# Nanobody replacements at the interface with MraZ

The target is the transcriptional regulator MraZ: MGRRFRGESHHKVDSKGRVSIPASFRRVLEASDPNWQPGDAPELVIVYGDHRRQYLECYTMEAIEEVDAKIAALPRGSKGRKILERIFNGQSLPTTVDETGRLVLPAKLRQKIDLDKEAFFIASGDTFQIWKPETYEEVEMAEAEKLMDELPDDFDPLEFLDGAGGA

Starting nanobody (both chains are numbered sequentially): QVQLVESGGGLVQPGGSLRLSCAASGSGFVFLIMGWYRQAPGEQRESVASMTLKGKTNYADSVKGRFTISRDNAKNTVALQMNSLKPEDTAVYYCHALAFRSGIVSSYWGQGTQVTVSS

Here is the predicted structure of the unmutated complex.
């Protein structure tokens, strides 16, 4: 519970890039930080260096330390290690959640994901992601269309199971 | 999660017309296919008409040329314009949707609306 994020939600982003995060996400950040004490601002690392991703990935201190340990186990000077160091160390932002439960997203990070007045937060295990809502919807639409393209011409929609709670 | 609500059924004379409508609700779902099935007493439910997300249609042979399906993806609504109705079109008409979310495809049904074609 305290080490895993759960849920999804929409939050407004103000003109300075401030956005409230879910209270449960704050608690996971606190529980997953070996140095956090009551009264401290919760800490996180925002990774933005993977240009293929259309979202920001937000790591707990424990999760990013695990990534750092795995990178450090790679041969010094190898291509793979250099790439990962650039992404996870160079193109990342250590930051905090303020007293009012808000995260400040710098303009550079907002521009990378084309963020406007609303952000979509979604849990991804020991990290969470921040998306432009329209981009997330477009990705879901593209996946749906790809699925339709892969179905046989004569498939029967009734072969799919009824949804939860359907009558 | 997903709810489908039909409207537009009723009693009509042979040769008449009705328009069925169905609105789908469900935050975060993409509706891959929306369409209509019908079931007369003692019979199996049968496909009437469907439309995919991109507008590709399919019609039962018994309704081609008489029924027209349309869809508004922005409102997640599907409609069935039924012209030249015959007594054999009498059935409960169900809205059906094949819905996608987060890699999972599920089937959803409306509660049905009665269409009766009788002189």
């Amino acid at each position: 519970m305290g080490r895993r994020f759960r849920g999804e939600s929409h939050h407004k982003v103000d003109s300075k890039g401030r956005v409230s995060i879910p209270a449960s996400f704050r608690r996971v950040l606190e529980a997953s930080d070996p140095n956090w004490q009551p009264g401290d601002a919760p800490e996180l690392v925002i990774v933005y260096g993977d240009h293929r991703r259309q979202y920001l990935e937000c790591y707990t201190m424990e999760a990013i330390e695990e990534v750092d340990a795995k990178i450090a186990a790679l041969p010094r000077g190898s291509k793979g290690r250099k790439i990962l160091e650039r992404i996870f160390n160079g193109q990342s932002l250590p930051t905090t959640v303020d007293e009012t439960g808000r995260l400040v997203l710098p303009a550079k990070l907002r521009q990378k994901i084309d963020l406007d007045k609303e952000a979509f937060f979604i849990a991804s295990g020991d990290t969470f992601q921040i998306w432009k809502p329209e981009t997330y919807e477009e990705v879901e639409m593209a996946e749906a269309e790809k699925l339709m393209d892969e179905l046989p011409d004569d498939f029967d929609p009734l072969e799919f199971l009824d949804g939860a709670g359907g009558a | 999660q997903v709810q489908l609500v039909e409207s537009g059924g009723g009693l009509v004379q042979p040769g008449g017309s009705l328009r069925l409508s169905c609105a789908a609700s469900g935050s975060g779902f993409v509706f891959l296919i929306m369409g209509w099935y019908r079931q007369a007493p003692g019979e199996q439910r049968e496909s009437v008409a469907s439309m995919t997300l991109k507008g590709k249609t399919n019609y039962a042979d018994s309704v081609k040329g008489r029924f027209t399906i349309s869809r508004d993806n922005a409102k997640n609504t599907v409609a069935l314009q039924m012209n030249s109705l015959k007594p054999e079109d009498t059935a409960v008409y169900y809205c059906h949707a094949l819905a996608f979310r987060s890699g999972i495809v599920s089937s959803y049904w409306g509660q049905g609306t009665q269409v009766t074609v009788s002189s």

All structures and effects described here come from computation, and none has been measured in an assay.

## CDR3 and the target's C-terminal loop

Trial 1 makes the replacements L53I/V105Y. The binder's Leu53, in CDR2, rests on the target's Met141, and Val105, in CDR3, lies against the target's Phe160. The pair is predicted to weaken binding greatly, so the starting design remains the parent sequence, the best so far and the basis for the next trial. No reliable complex is obtained. Tyrosine may be too large beside Phe160, though the altered branching at position 53 could also matter.

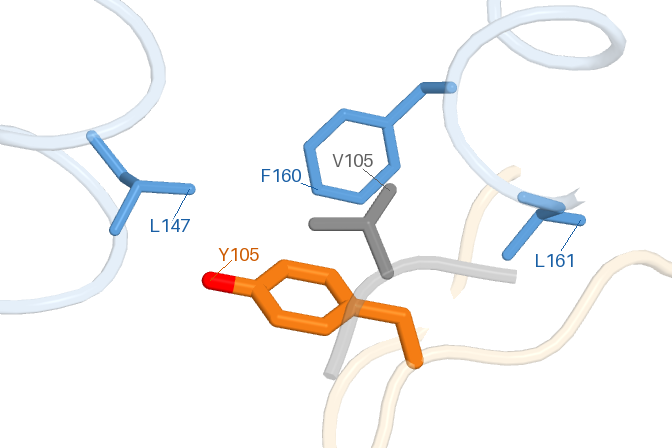
V105Y beside target Leu147, Phe160 and Leu161, with the old side chain in gray, the new one in orange and target residues in blue. These views use one predicted model apiece and draw its polar contacts as dashes; only those that persist from model to model count as bonds in the text.

Trial 2 introduces L98R/S102R/S106M, all in CDR3. Leu98 contacts target Phe155 and Phe160, Ser102 has a backbone hydrogen bond with target Glu140, and Ser106 only grazes target Leu161. This variant is expected to be a much weaker binder and is dropped. Its placement is uncertain, but burying a charged arginine between aromatic rings is a plausible cost.

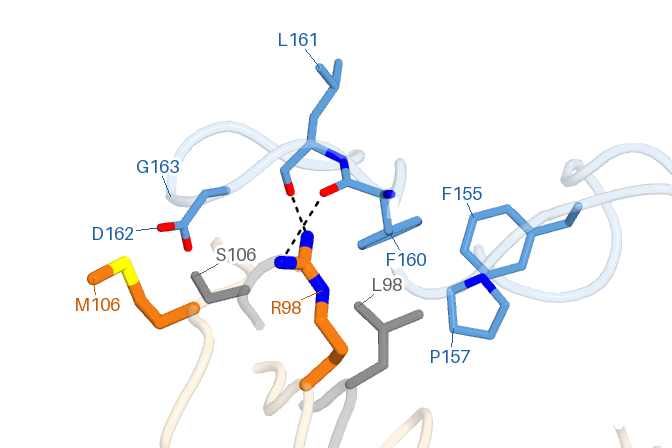
L98R and S106M near target Phe155, Pro157 and Phe160 to Gly163.

Trial 3 combines S106T/S107G. Ser106 makes little contact, while Ser107 forms a main-chain hydrogen bond with target Leu161. These replacements are predicted to strengthen binding and enter the parent sequence. Thr106 now sits against target Asp162, and Gly107 pairs its backbone with both Leu161 and Gly163. Glycine may let the chains approach more closely while threonine favors an extended backbone, although their contributions are not separated.

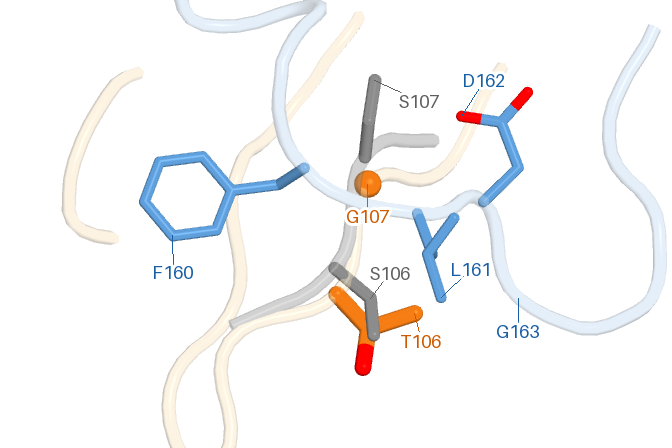
S106T and S107G alongside target Phe160, Leu161, Asp162 and Gly163.

## CDR1 and the tip of CDR3

Trial 4 tests L32F/I33L in CDR1. Leu32 lies on the target's Ala144 and Met148, and Ile33 touches its Met148 and Phe155. A far weaker binder is expected, and the parent sequence stands. The variant has no dependable binding geometry. A rigid phenyl ring at position 32 may not fit where leucine meets the helix, but the pair does not isolate that effect.

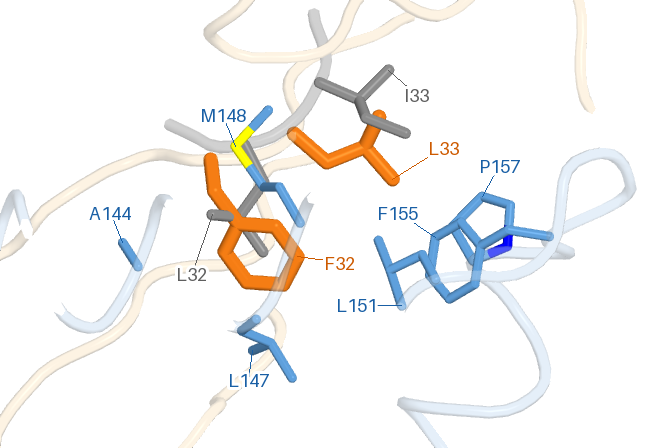
L32F and I33L near target Ala144, Leu147, Met148, Phe155 and Pro157.

In trial 5, S102K/T106S changes the serine that has a backbone hydrogen bond with target Glu140 and the threonine that rests on target Asp162. Binding is predicted to weaken, so neither replacement is kept. Lys102 retains the backbone bond, adds a salt bridge to target Glu8 and touches target Ile122, whereas Ser106 only brushes the target loop. Losing the threonine contact may outweigh these gains, or an exposed salt bridge may simply be worth little.

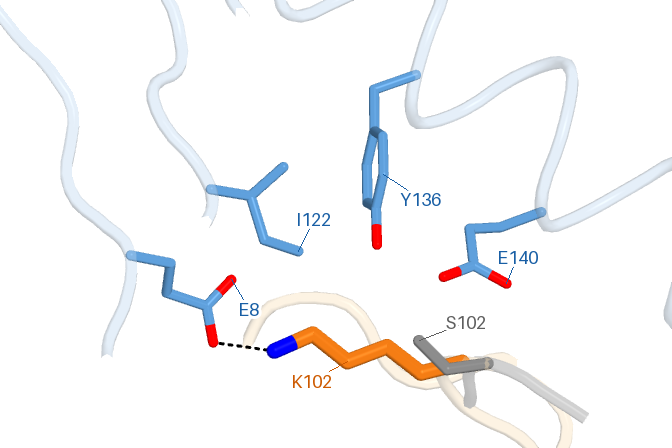
S102K with target Glu8, Ile122, Tyr136 and Glu140.

Trial 6 alters each CDR with G28W/L53M/S102E. Gly28 has no persistent contact, Leu53 touches target Met141, and Ser102 has its backbone bond with target Glu140. The result is expected to be a stronger binder and becomes the parent sequence. Trp28 spreads over the target's His10, Phe120, Pro133, Tyr136 and Glu137, and Met53 reaches its Ala144, Glu145 and Met148. The binder's Glu102 and Arg101 both hydrogen-bond to Tyr136, while its Phe100 loses contact with Glu140. The added buried surface probably helps, enough to offset any repulsion between Glu102 and Glu140.

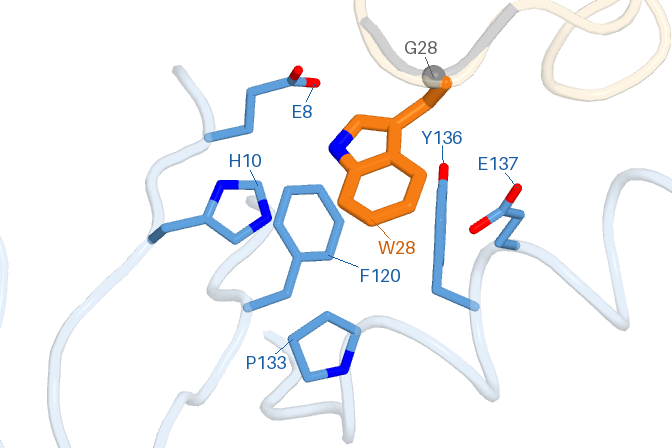
G28W among target His10, Phe120, Pro133, Tyr136 and Glu137.

Trial 7 applies W28V/V30I/V105I. Trp28 covers the patch just described, Val30 contacts target Glu140, Met141 and Ala144, and Val105 touches target Phe160. The combination is predicted to weaken binding and is set aside. Val28 makes no lasting contact, Ile30 keeps the same partners, and Ile105 additionally reaches target Leu147. The binder's Met53 also loses target Glu145. The likeliest cause is that valine cannot span the surface the indole ring covered.

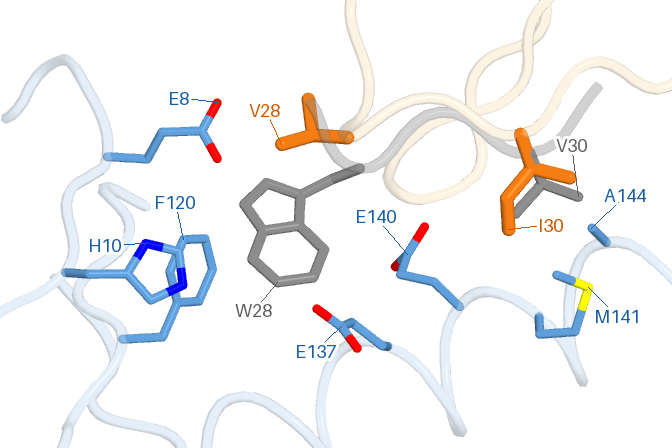
W28V and V30I near target His10, Phe120, Glu137, Glu140, Met141 and Ala144.

## The helix face around target Ala144

Trial 8 makes L32I/K56H/F100L. Leu32 contacts target Ala144 and Met148, Lys56 lies at the fringe of target Asp153, and Phe100 covers target Glu143, Ala144 and Leu147. A large loss of binding strength is predicted, leaving the parent sequence unchanged. The complex cannot be modelled with confidence. Positions 32 and 100 both bear on Ala144, so reshaping them together may spoil a close fit around this small residue.

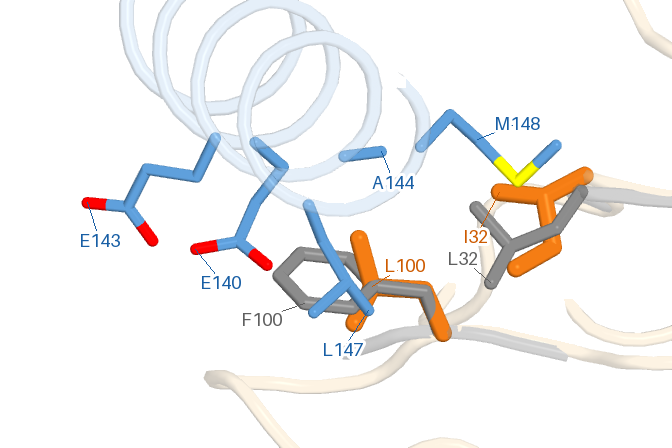
L32I and F100L, overlaid on the parent's pose, with target Glu143, Ala144, Leu147 and Met148.

Trial 9 brings in L32Q/R101K/Y108T. Leu32 sits on the target helix, Arg101 forms a salt bridge with target Glu8 and a hydrogen bond with target Tyr136, and Tyr108 lies over target Gly163. This design is expected to be a far weaker binder and is not retained. No trustworthy pose emerges. Glutamine puts a polar group on a nonpolar surface, and lysine may not bridge the partners that arginine does, so several explanations remain open.

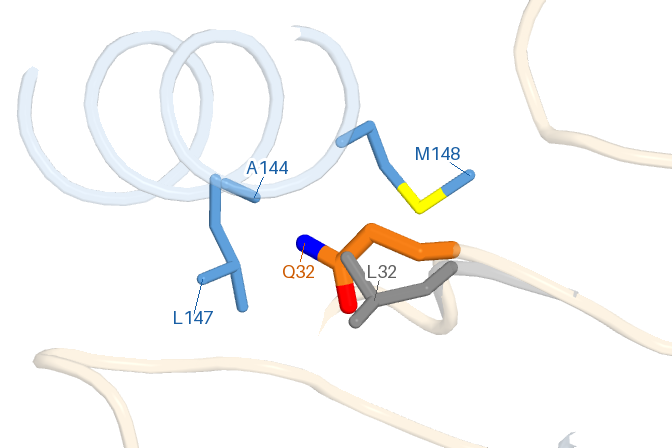
L32Q, overlaid on the parent's pose, with target Ala144, Leu147 and Met148.

Trial 10 pairs I33L/G103R. Ile33 touches target Met148 and Phe155, and Gly103 has no stable partner. Together they are predicted to strengthen binding, and both join the parent sequence. Leu33 shifts onto target Pro157, and Arg103 forms a salt bridge with target Glu143. The binder's Lys56 now pairs with target Asp153, and its Glu102 settles against target Tyr136. Trp28 gains target Glu140 while leaving His10, Phe120 and Pro133. A positive charge beside this acidic helix is a reasonable source of the gain. Since I33L is accommodated here, L32F is the likelier culprit in trial 4.

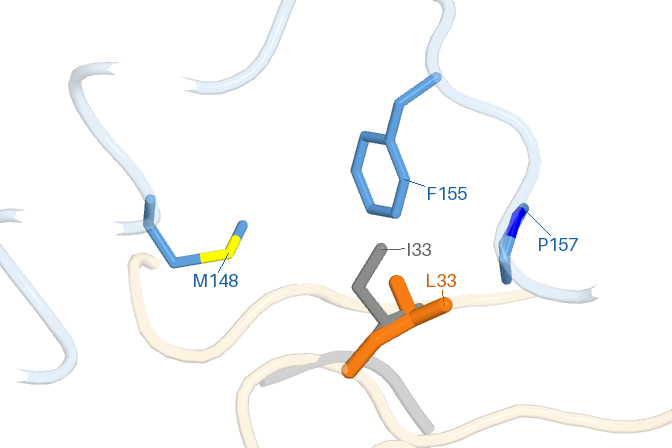
I33L next to target Met148, Phe155 and Pro157.

Trial 11 tries L32I/F100L, this time with Lys56 intact. Leu32 still contacts target Ala144 and Met148, and Phe100 target Glu143, Ala144 and Leu147. The pair is predicted to weaken binding severely and is discarded. Again the binder finds no well-defined position, so K56H is not needed to explain trial 8. Branching near the backbone at position 32, loss of the flat ring at position 100, or both may be responsible.

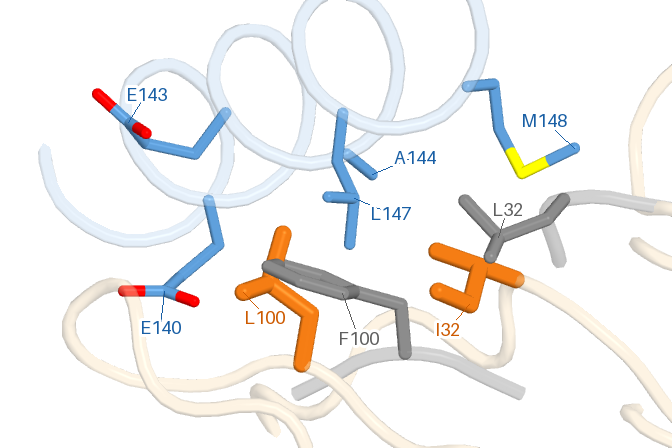
L32I and F100L facing target Glu140, Glu143, Ala144, Leu147 and Met148.

In trial 12, T52L/F100K replaces the CDR2 threonine that touches target Met148 and the phenylalanine lying across target Glu143, Ala144 and Leu147. A much weaker binder is expected, and the parent sequence is retained. The modelled complex is too uncertain to assign contacts. Despite the nearby glutamates, lysine probably substitutes poorly for a ring that covers nonpolar surface, and the larger leucine may crowd Met148.

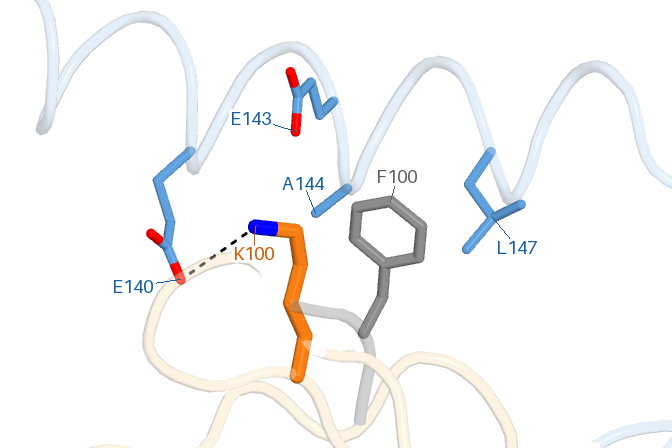
F100K with target Glu140, Glu143, Ala144 and Leu147.

## Aromatic patches and the interface rim

Trial 13 examines L98H/R103F. Leu98 nestles among target Phe155, Pro157 and Phe160, and Arg103 is paired with target Glu143. Binding is predicted to weaken sharply, so the variant goes no further. It yields no credible pose. As in trial 2, a more polar residue at position 98 may be unwelcome in this hydrophobic patch, and phenylalanine at position 103 also gives up the salt bridge.

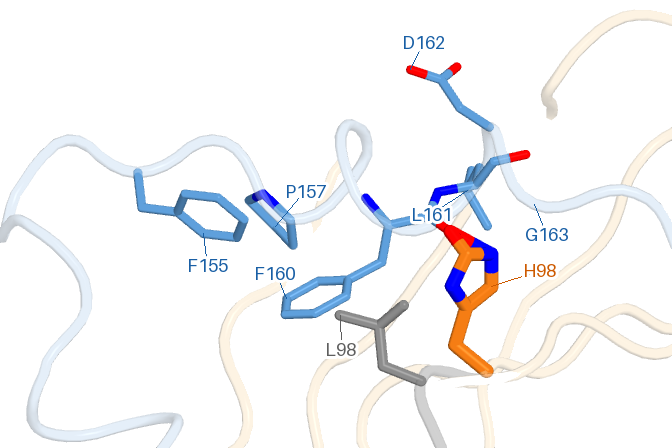
L98H near target Phe155, Pro157 and Phe160.

Trial 14 makes S27T/E102D. Ser27 hardly reaches target Glu8. Glu102 lies against target Tyr136 and hydrogen-bonds to it, and also has the backbone bond with target Glu140. The variant is expected to be a far weaker binder and is not carried forward. Thr27 remains marginal, and Asp102 keeps the hydrogen bonds and the nearby like charge but loses the packing on Tyr136. The shorter side chain may fit less well, though this small change does not readily explain so large a drop.

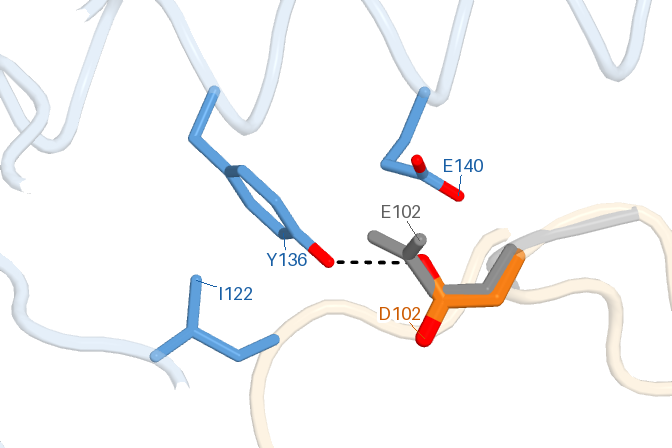
E102D beside target Ile122, Tyr136 and Glu140.

Trial 15 uses W28V/V105I, leaving Val30 alone. In this parent sequence Trp28 rests on target Tyr136, Glu137 and Glu140, and Val105 on target Phe160. The replacements are predicted to weaken binding greatly and are rejected. No convincing complex forms. Together with trial 7, this suggests that the large ring at position 28 matters, although V105I accompanies its removal both times.

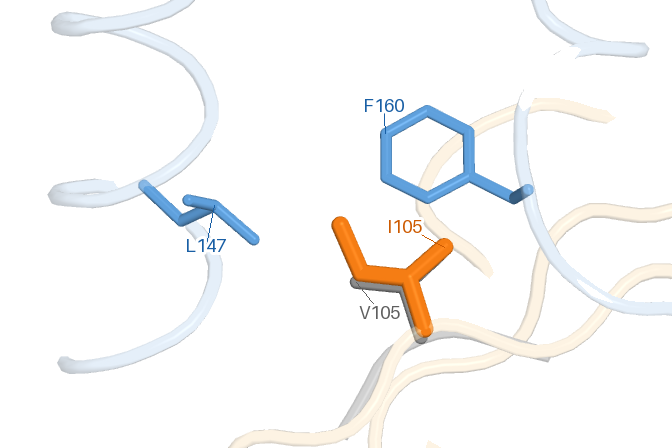
V105I, overlaid on the parent's pose, with target Leu147 and Phe160.

Trial 16 introduces L32M/Y108K. Leu32 contacts target Ala144 and Met148, and Tyr108 covers target Gly163. This design is expected to be a much weaker binder, and the parent sequence stays as it is. Met32 keeps leucine's partners and adds target Leu147, but Lys108 scarcely reaches Gly163. Elsewhere, Trp28 trades target Glu140 for His10 and Phe120, and His96 gains target Pro157. Met53 loses target Met148, and Lys56 its salt bridge with target Asp153. Removing the tyrosine ring or slightly displacing CDR2 could account for the loss.

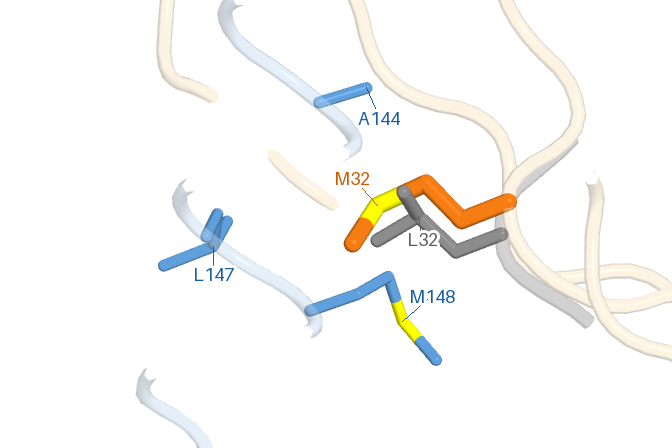
L32M with target Ala144, Leu147 and Met148.

## The interface as a whole

The best design is that of trial 10, carrying G28W/I33L/L53M/S102E/G103R/S106T/S107G. It is expected to be a far stronger binder than the starting nanobody, and its modelled interface is moderately confident.

Final sequence: QVQLVESGGGLVQPGGSLRLSCAASGSWFVFLLMGWYRQAPGEQRESVASMTMKGKTNYADSVKGRFTISRDNAKNTVALQMNSLKPEDTAVYYCHALAFRERIVTGYWGQGTQVTVSS

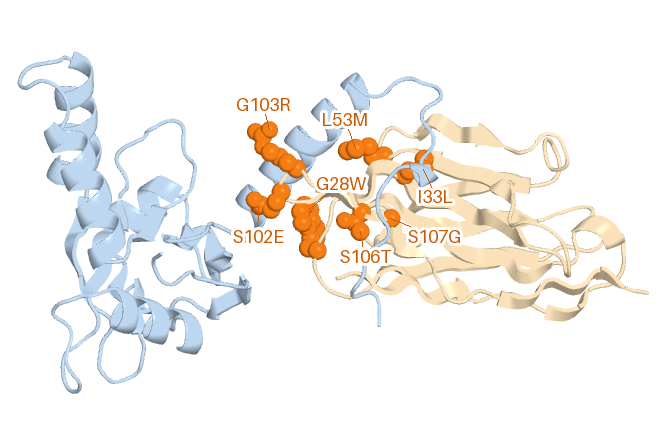
The final complex, with the target in pale blue, the binder in pale orange and side chains that differ from the start as orange spheres.

The predictions favor close nonpolar coverage of the target helix from Tyr136 to Met148. The binder supplies tryptophan at position 28, valine at 30, leucine at 32, methionine at 53 and phenylalanine at 100. The target's Phe155, Pro157, Leu158 and Phe160 form a second hydrophobic patch, met by Leu33, Leu98 and Val105, with Tyr37, His96 and Trp109 on Leu158. Along the target's C-terminal loop, Thr106 and Gly107 are favored for close contact and backbone pairing, with Tyr108 over Gly163.

At the acidic rim, the preferred design places Arg101 by target Glu8, Arg103 by Glu143, Lys54 by Asp149 and Lys56 by Asp153. Positive charge is not favored everywhere, since position 102 fares best in designs with a glutamate that reaches target Tyr136.

The predictions argue against polar or charged residues at positions 32, 98 and 100, against shrinking Trp28, Glu102 or Tyr108, and against even conservative changes to Leu32 and Phe100. Because every trial combines replacements, these preferences are inferences, firmest where the same position is changed repeatedly.